# Side-chain replacements in a minibinder against a PhzF family protein

The surface covered by the binder was mainly a long, extended stretch at the C-terminus of the target, a PhzF family phenazine biosynthesis protein from an Acidobacteriota bacterium. Structures and outcomes alike were computed, with each mutant judged by a predicted interface score and no affinity measured.

Target sequence: MPFTILPLRGLEAMRRLNINHPKATEYLNTTGGKFFFSVCRETVDPNARLHARMLFYNGEDPATGSASGCAAAWMVQHGVAQPDERVMIEQGIEMKRPSRIFVRASRTNDRVVNVRVGGNVVEVLRGELFF

Starting binder, 80 residues: GIRIEFRVYKLLFESAPGYAIRLDADNQPEPVIVVVAGDYSDDELLAEARALAARLARGELRPRSDISLSSDNILTYRYN

Predicted complex (target, then binder):
Amino acid sequence: MPFTILPLRGLEAMRRLNINHPKATEYLNTTGGKFFFSVCRETVDPNARLHARMLFYNGEDPATGSASGCAAAWMVQHGVAQPDERVMIEQGIEMKRPSRIFVRASRTNDRVVNVRVGGNVVEVLRGELFF
Amino acid sequence: GIRIEFRVYKLLFESAPGYAIRLDADNQPEPVIVVVAGDYSDDELLAEARALAARLARGELRPRSDISLSSDNILTYRYN
Repeated sequence: MPFTILPLRGLEAMRRLNINHPKATEYLNTTGGKFFFSVCRETVDPNARLHARMLFYNGEDPATGSASGCAAAWMVQHGVAQPDERVMIEQGIEMKRPSRIFVRASRTNDRVVNVRVGGNVVEVLRGELFF
Repeated sequence: GIRIEFRVYKLLFESAPGYAIRLDADNQPEPVIVVVAGDYSDDELLAEARALAARLARGELRPRSDISLSSDNILTYRYN
């Protein structure tokens, strides 16, 4: 799924973001239905490299792993992160559902490759089997 | 025989449901980790863990170098 990385100036612009506007919907339709992943380099958490938001017409996603992979590639392409540097993206803060998404991308022959995404997990089940 | 411990983890960095199933076999030096996308009941997750464990016991699963689970519960995997 292609995501359009929309860089904004800072946290003030991120807080004012409104993608439910009819003009934003019209733009998405003319670009083949891409979703915006809005980012800025000003962050709330000093350990984050980017602050991100993923808005839909009827809500917001607090953690978008696939879009964060696209953002990793974007960061390497634009020098915001070095190739093979693991960085953290903060998301969901404006909706009070903060998430930490760890990303990394490599570069080979001027192409961004080997995009990795990660984050926190929680154990929900365990068991044991004998064969 | 082979003793296989499994642990199932819910992913917290995707809003779409997903799980990681970690299998530790006493005859292998490294765990096998499988990521499954979807919203599953506990019974479905247990069934999948059992099926994966059987495959591991038959030598049909190998650890992947592009997925890891740290001791502080950070999962990392390659997006294709």

The binder's first strand and the loop after it paired with the target backbone between N120 and F131, while its fifth strand and tail paired between V115 and V121. Its first helix lay against target L125, L129 and F131. Each mutant was made from the working design, meaning the best design up to that point, and compared with it.

## 1. R7→W

Binder R7, in the first strand, lay against target E123 and R126, close to the latter's positive charge. With tryptophan in its place, the score was essentially unchanged, and arginine was kept. W7 touched the same residues without the like-charge pairing, which suggested that the repulsion cost little or was offset by attraction to E123.

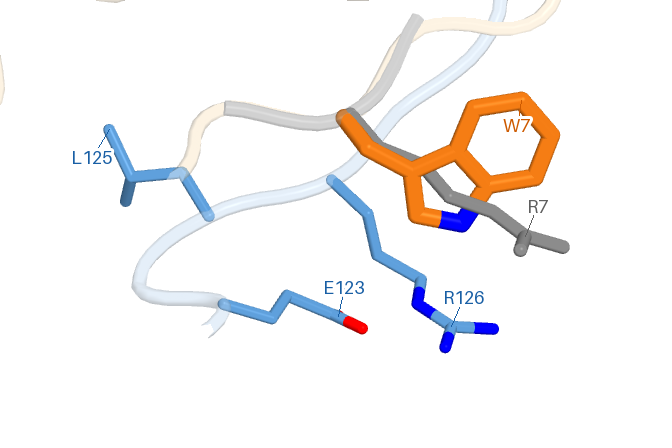
R7→W beside target E123, L125 and R126, with the old side chain gray, the new one orange and target residues blue. In every panel, a dashed line is a polar contact in that particular model; the text goes by what most predictions agree on, which may be fewer bonds.

## 2. D66→Y

Tyrosine replaced binder D66, a loop residue that only grazed target R116. The mutant scored level with the working design and was set aside. Y66 found no stable partner on the target, so the ring apparently added nothing and the lost charge had mattered little.

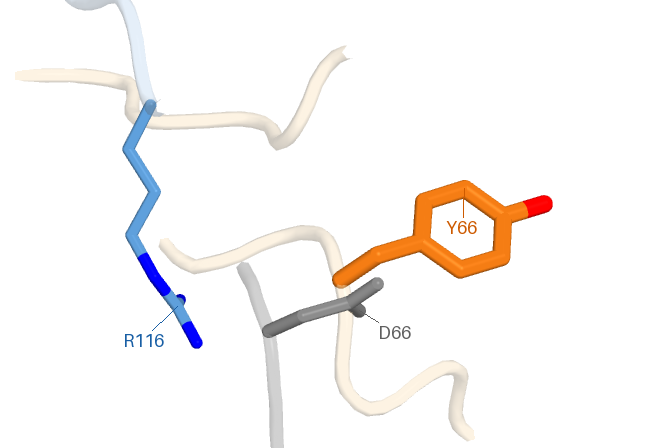
D66→Y, shown with target R116.

## 3. I67→Y

Binder I67, in the fourth strand, had no consistent contact with the target. Its replacement by tyrosine made no appreciable difference and was not retained. Y67 likewise failed to engage the target, and although a few contacts shifted elsewhere, the position seemed to lie outside the interface.

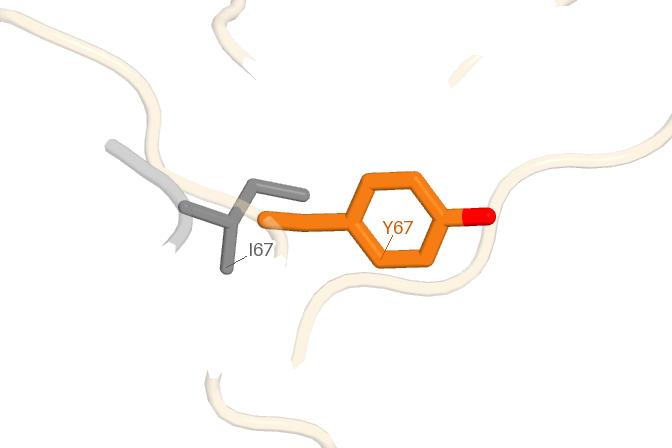
I67→Y, with no target residue near enough to be drawn.

## 4. L75→K

In the fifth strand, binder L75 formed a backbone hydrogen bond with target G119 and rested against target V121. The lysine mutant was inferior by the score, so leucine stayed. K75 preserved both interactions, although neighbouring binder I74 lost contact with target N120. A likely explanation was the cost of drawing a charged group out of water and placing it beside an apolar valine.

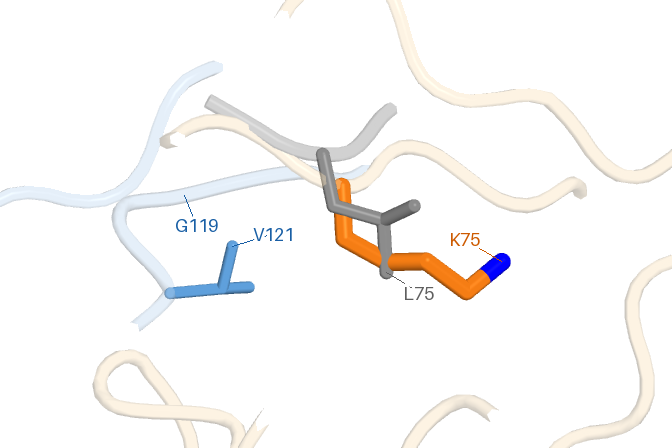
L75→K with target G119 and V121.

## 5. A54→E

Glutamate was introduced at binder A54, where the first helix met target F131. The score hardly moved, and the working design stood. E54 still touched the ring, perhaps through its methylene groups, which could have left the carboxylate facing solvent.

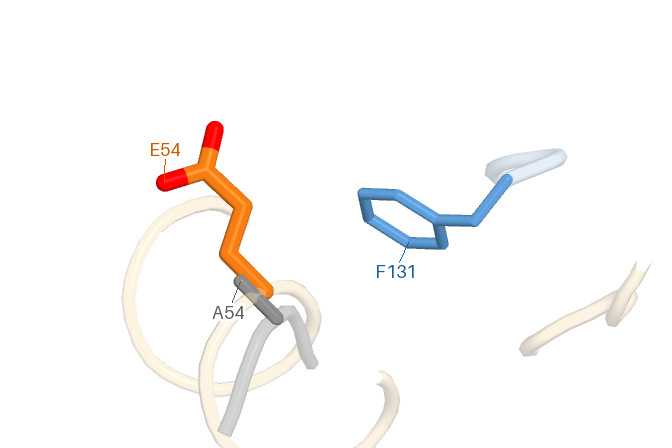
A54→E next to target F131.

## 6. D66→Q

Binder D66, with its marginal approach to target R116, was this time changed to glutamine. The result was a tie, and aspartate remained. Like tyrosine, glutamine made no lasting target contact, supporting the inference that attraction to R116 contributed little from this loop.

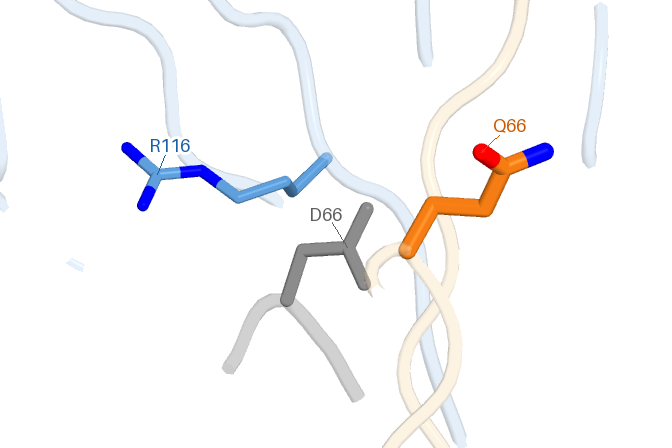
D66→Q, shown with target R116.

## 7. Y79→F

Binder Y79, in the tail, touched target S66 and V117, hydrogen-bonded to the backbone of S66, and paired through its own backbone with target V115. Phenylalanine, which lacks the hydroxyl, gave a comparable score and was not adopted. F79 lost the S66 interactions but kept the backbone pairing and lay against both valines. The hydroxyl thus appeared dispensable, possibly because apolar contact compensated.

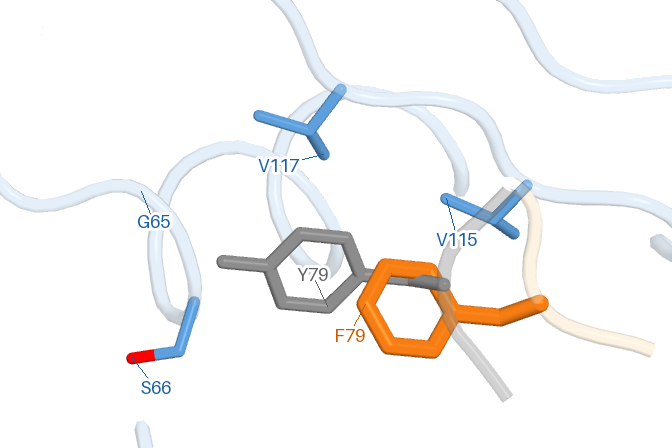
Y79→F among target G65, S66, V115 and V117.

## 8. S65→W

Tryptophan replaced binder S65, another loop residue that merely brushed target R116. The mutant was neither superior nor inferior by the score, and serine was retained. W65 established no regular target contact, so even a large side chain seemed to gain no purchase from this loop.

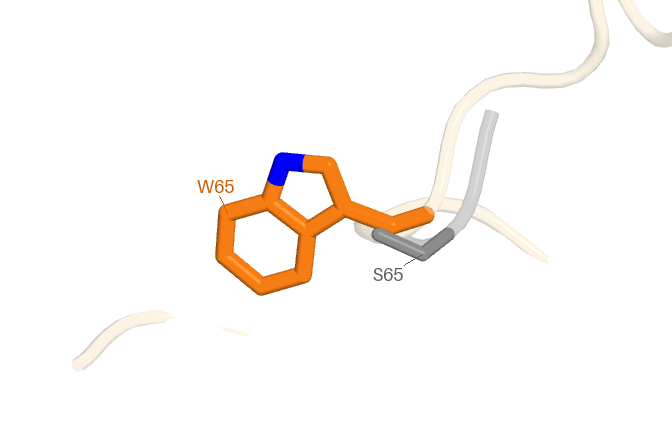
S65→W, with the old binder laid onto the new pose and no target residue close enough to be drawn.

## 9. I2→L

Binder I2, at the start of the first strand, shared a backbone hydrogen bond with target F131. Exchanging it for leucine proved neutral, leaving the working design unaltered. L2 made the same bond, as would be expected of an interaction that did not involve the side chain.

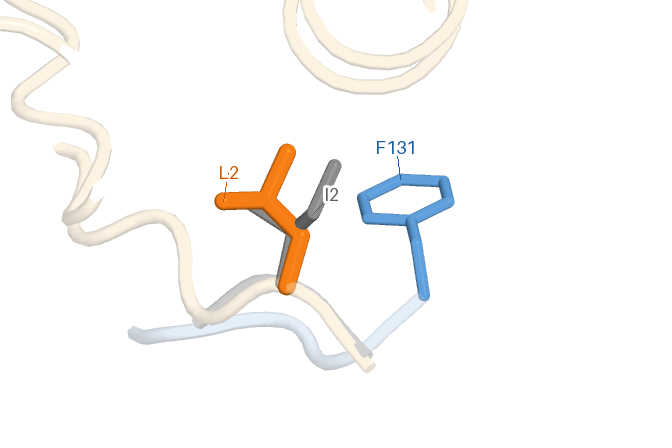
I2→L beside target F131.

## 10. Y77→F

Binder Y77, in the fifth strand, was paired with the backbone of target V117. The phenylalanine mutant was superior by the score and became the working design.

F77 kept that pairing. Elsewhere, binder L11 and T76 gained contacts with target V121 and R116, respectively, while binder F13, E14 and Y79 each lost some packing. These mixed changes did not clearly explain the gain, though the site may have preferred a somewhat smaller, less polar side chain.

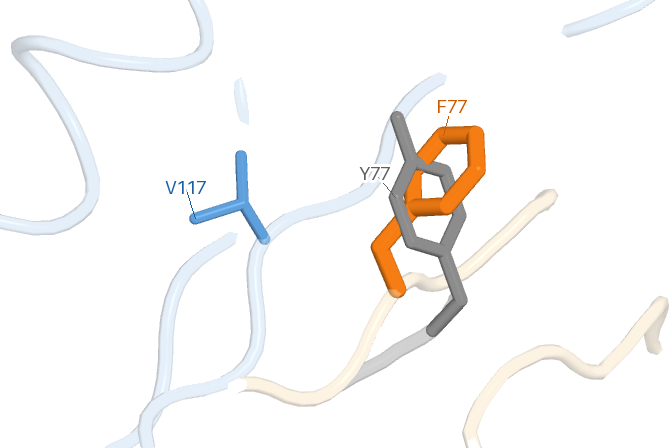
Y77→F with target V117.

## 11. Y79→F

Phenylalanine was tried again at binder Y79, which in the new working design lay against target V115 and V117 and made backbone hydrogen bonds with target N114 and V115. The score stayed about where it was, and tyrosine was kept. F79 held its interactions with both valines but lost the bond to N114, which therefore seemed to be of little consequence.

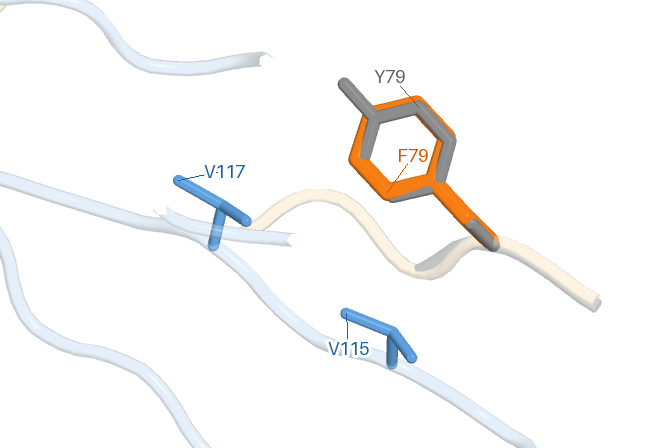
Y79→F beside target V115 and V117.

## 12. N73→L

Leucine replaced binder N73, a fifth-strand residue that both touched target V121 and paired with its backbone. This mutant roughly matched the working design and was not carried forward. L73 retained only the hydrogen bond, while other contacts were gained and lost elsewhere. The main chain probably supplied most of what this position offered.

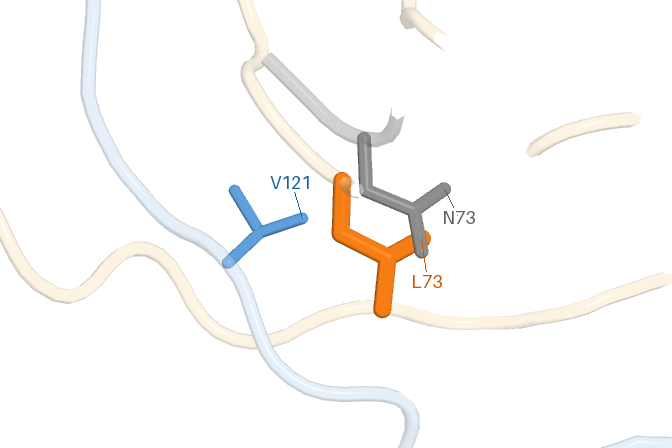
N73→L next to target V121.

## 13. F77→W

Binder F77, hydrogen-bonded through its backbone to target V117, was enlarged to tryptophan. By the score the mutant was inferior, and it was discarded. The bond survived, but binder R3, L11 and R78 lost their packing against target E128, V121 and N114, respectively. The bulky indole may have disturbed the seating of the binder, consistent with the earlier preference for phenylalanine over tyrosine.

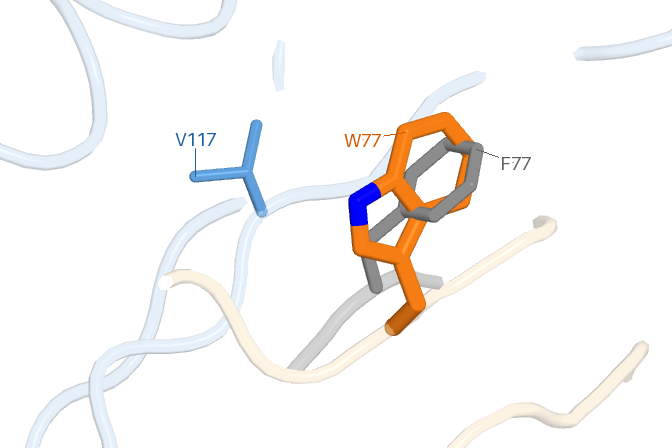
F77→W with target V117.

## 14. Y79→Q

Glutamine took the place of binder Y79, which rested on target V115 and V117 and paired with the backbone at target N114 and V115. No clear change in score followed, so the replacement was dropped. Q79 touched both valines, kept the V115 bond and hydrogen-bonded to the backbone of target S66. An aromatic ring was apparently unnecessary here.

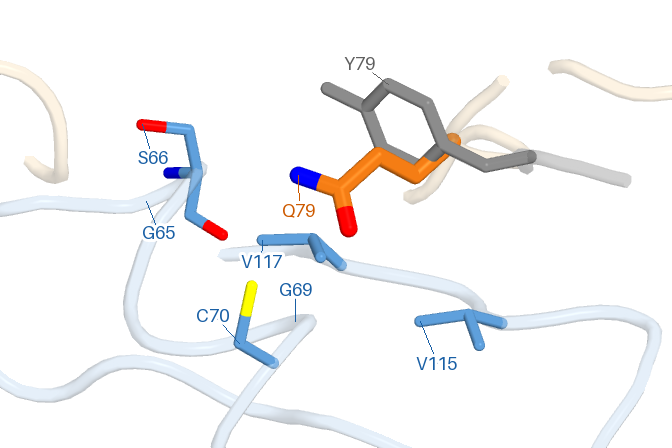
Y79→Q among target G65, S66, G69, C70, V115 and V117.

## 15. L45→H

Binder L45, one of the helix residues covering target L125, was changed to histidine. The two designs scored alike, and leucine remained. H45 made only glancing contact with L125, and binder D42 lost its own. Binder V8 and L46 still met that leucine, which may have made the loss tolerable.

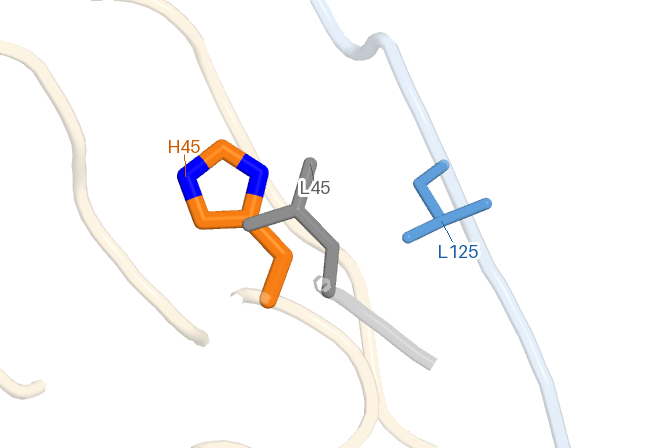
L45→H beside target L125.

## 16. F77→M

Methionine replaced binder F77, the backbone partner of target V117. The score placed this mutant as superior, and it was adopted as the working design.

M77 preserved the pairing. In the loop after the first strand, binder F13 regained contact with V117, and binder E14 met target G65 and hydrogen-bonded to the backbone of target S66, although binder N73 and T76 lost some packing. A slim, flexible, apolar side chain may have let that loop settle against the target, an interpretation that also fitted the poorer showing of the aromatic residues.

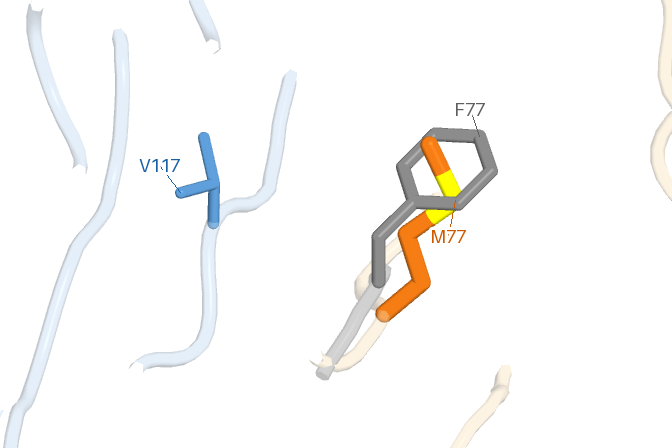
F77→M with target V117.

## 17. I74→S

Binder I74, in the fifth strand, lay across target F102, G118, G119 and N120. The serine mutant was markedly inferior by the score and was rejected. S74 only skimmed target R86, F102, G119, N120 and V121, and binder L75 lost its packing against V121. Because glycines have no side chains, isoleucine probably filled an open space beside the F102 ring that small, polar serine could not.

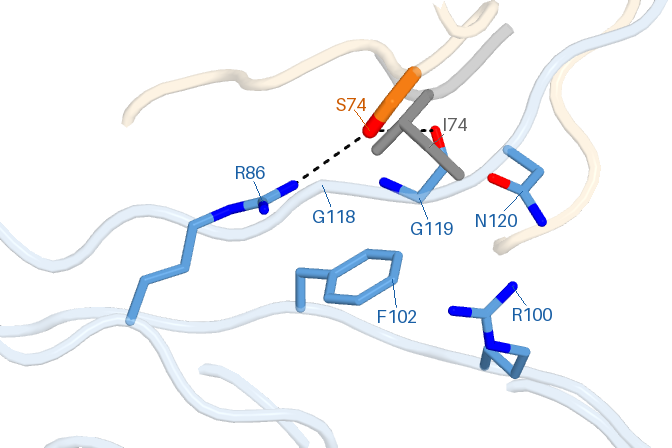
I74→S among target R86, R100, F102, G118, G119 and N120.

## The final design and the target's preferences

The best design overall was mutant 16. It differed from the start only by Y77→M, reached by way of phenylalanine, yet was far superior by the score, and its interface was predicted with confidence.

Final sequence: GIRIEFRVYKLLFESAPGYAIRLDADNQPEPVIVVVAGDYSDDELLAEARALAARLARGELRPRSDISLSSDNILTMRYN

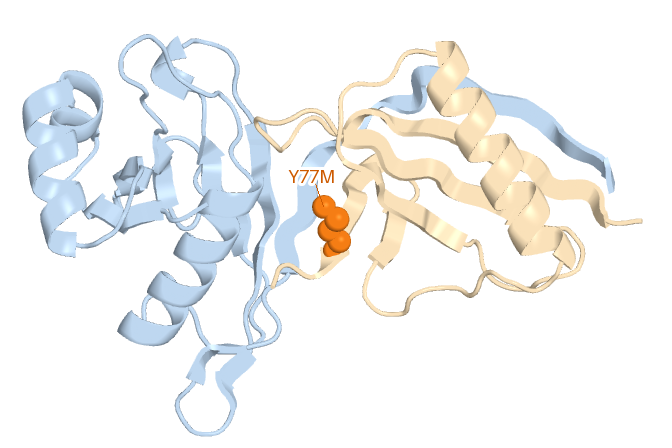
The whole final complex, with the target pale blue, the binder pale orange and the side chain that differs from the start as orange spheres.

The modelled interface rested on backbone pairing with the target's C-terminal stretch, through binder I2, I4, F6, V8, K10 and L12 in one segment and N73, L75, M77 and Y79 in the other. Largely apolar side chains from the first strand and helix covered target L125, L129 and F131, while binder R3 formed a salt bridge with target E128. Most of those first-strand and helix positions were never varied, so their importance was inferred from the structure alone.

The clearest side-chain preferences lay in the binder's fifth strand, opposite target V117 to V121. The predictions favored a substantial hydrophobic residue such as isoleucine at position 74, against target F102 and the glycines; an apolar residue such as leucine at 75, against target V121; and a slender hydrophobe at 77, where methionine led phenylalanine, and phenylalanine led both tyrosine and tryptophan. The replacements tried at binder positions 2, 7, 45, 54, 65 to 67, 73 and 79 were tolerated without benefit. For predicted binding, the features to avoid were a small polar residue at 74, a positive charge at 75 and a bulky ring at 77.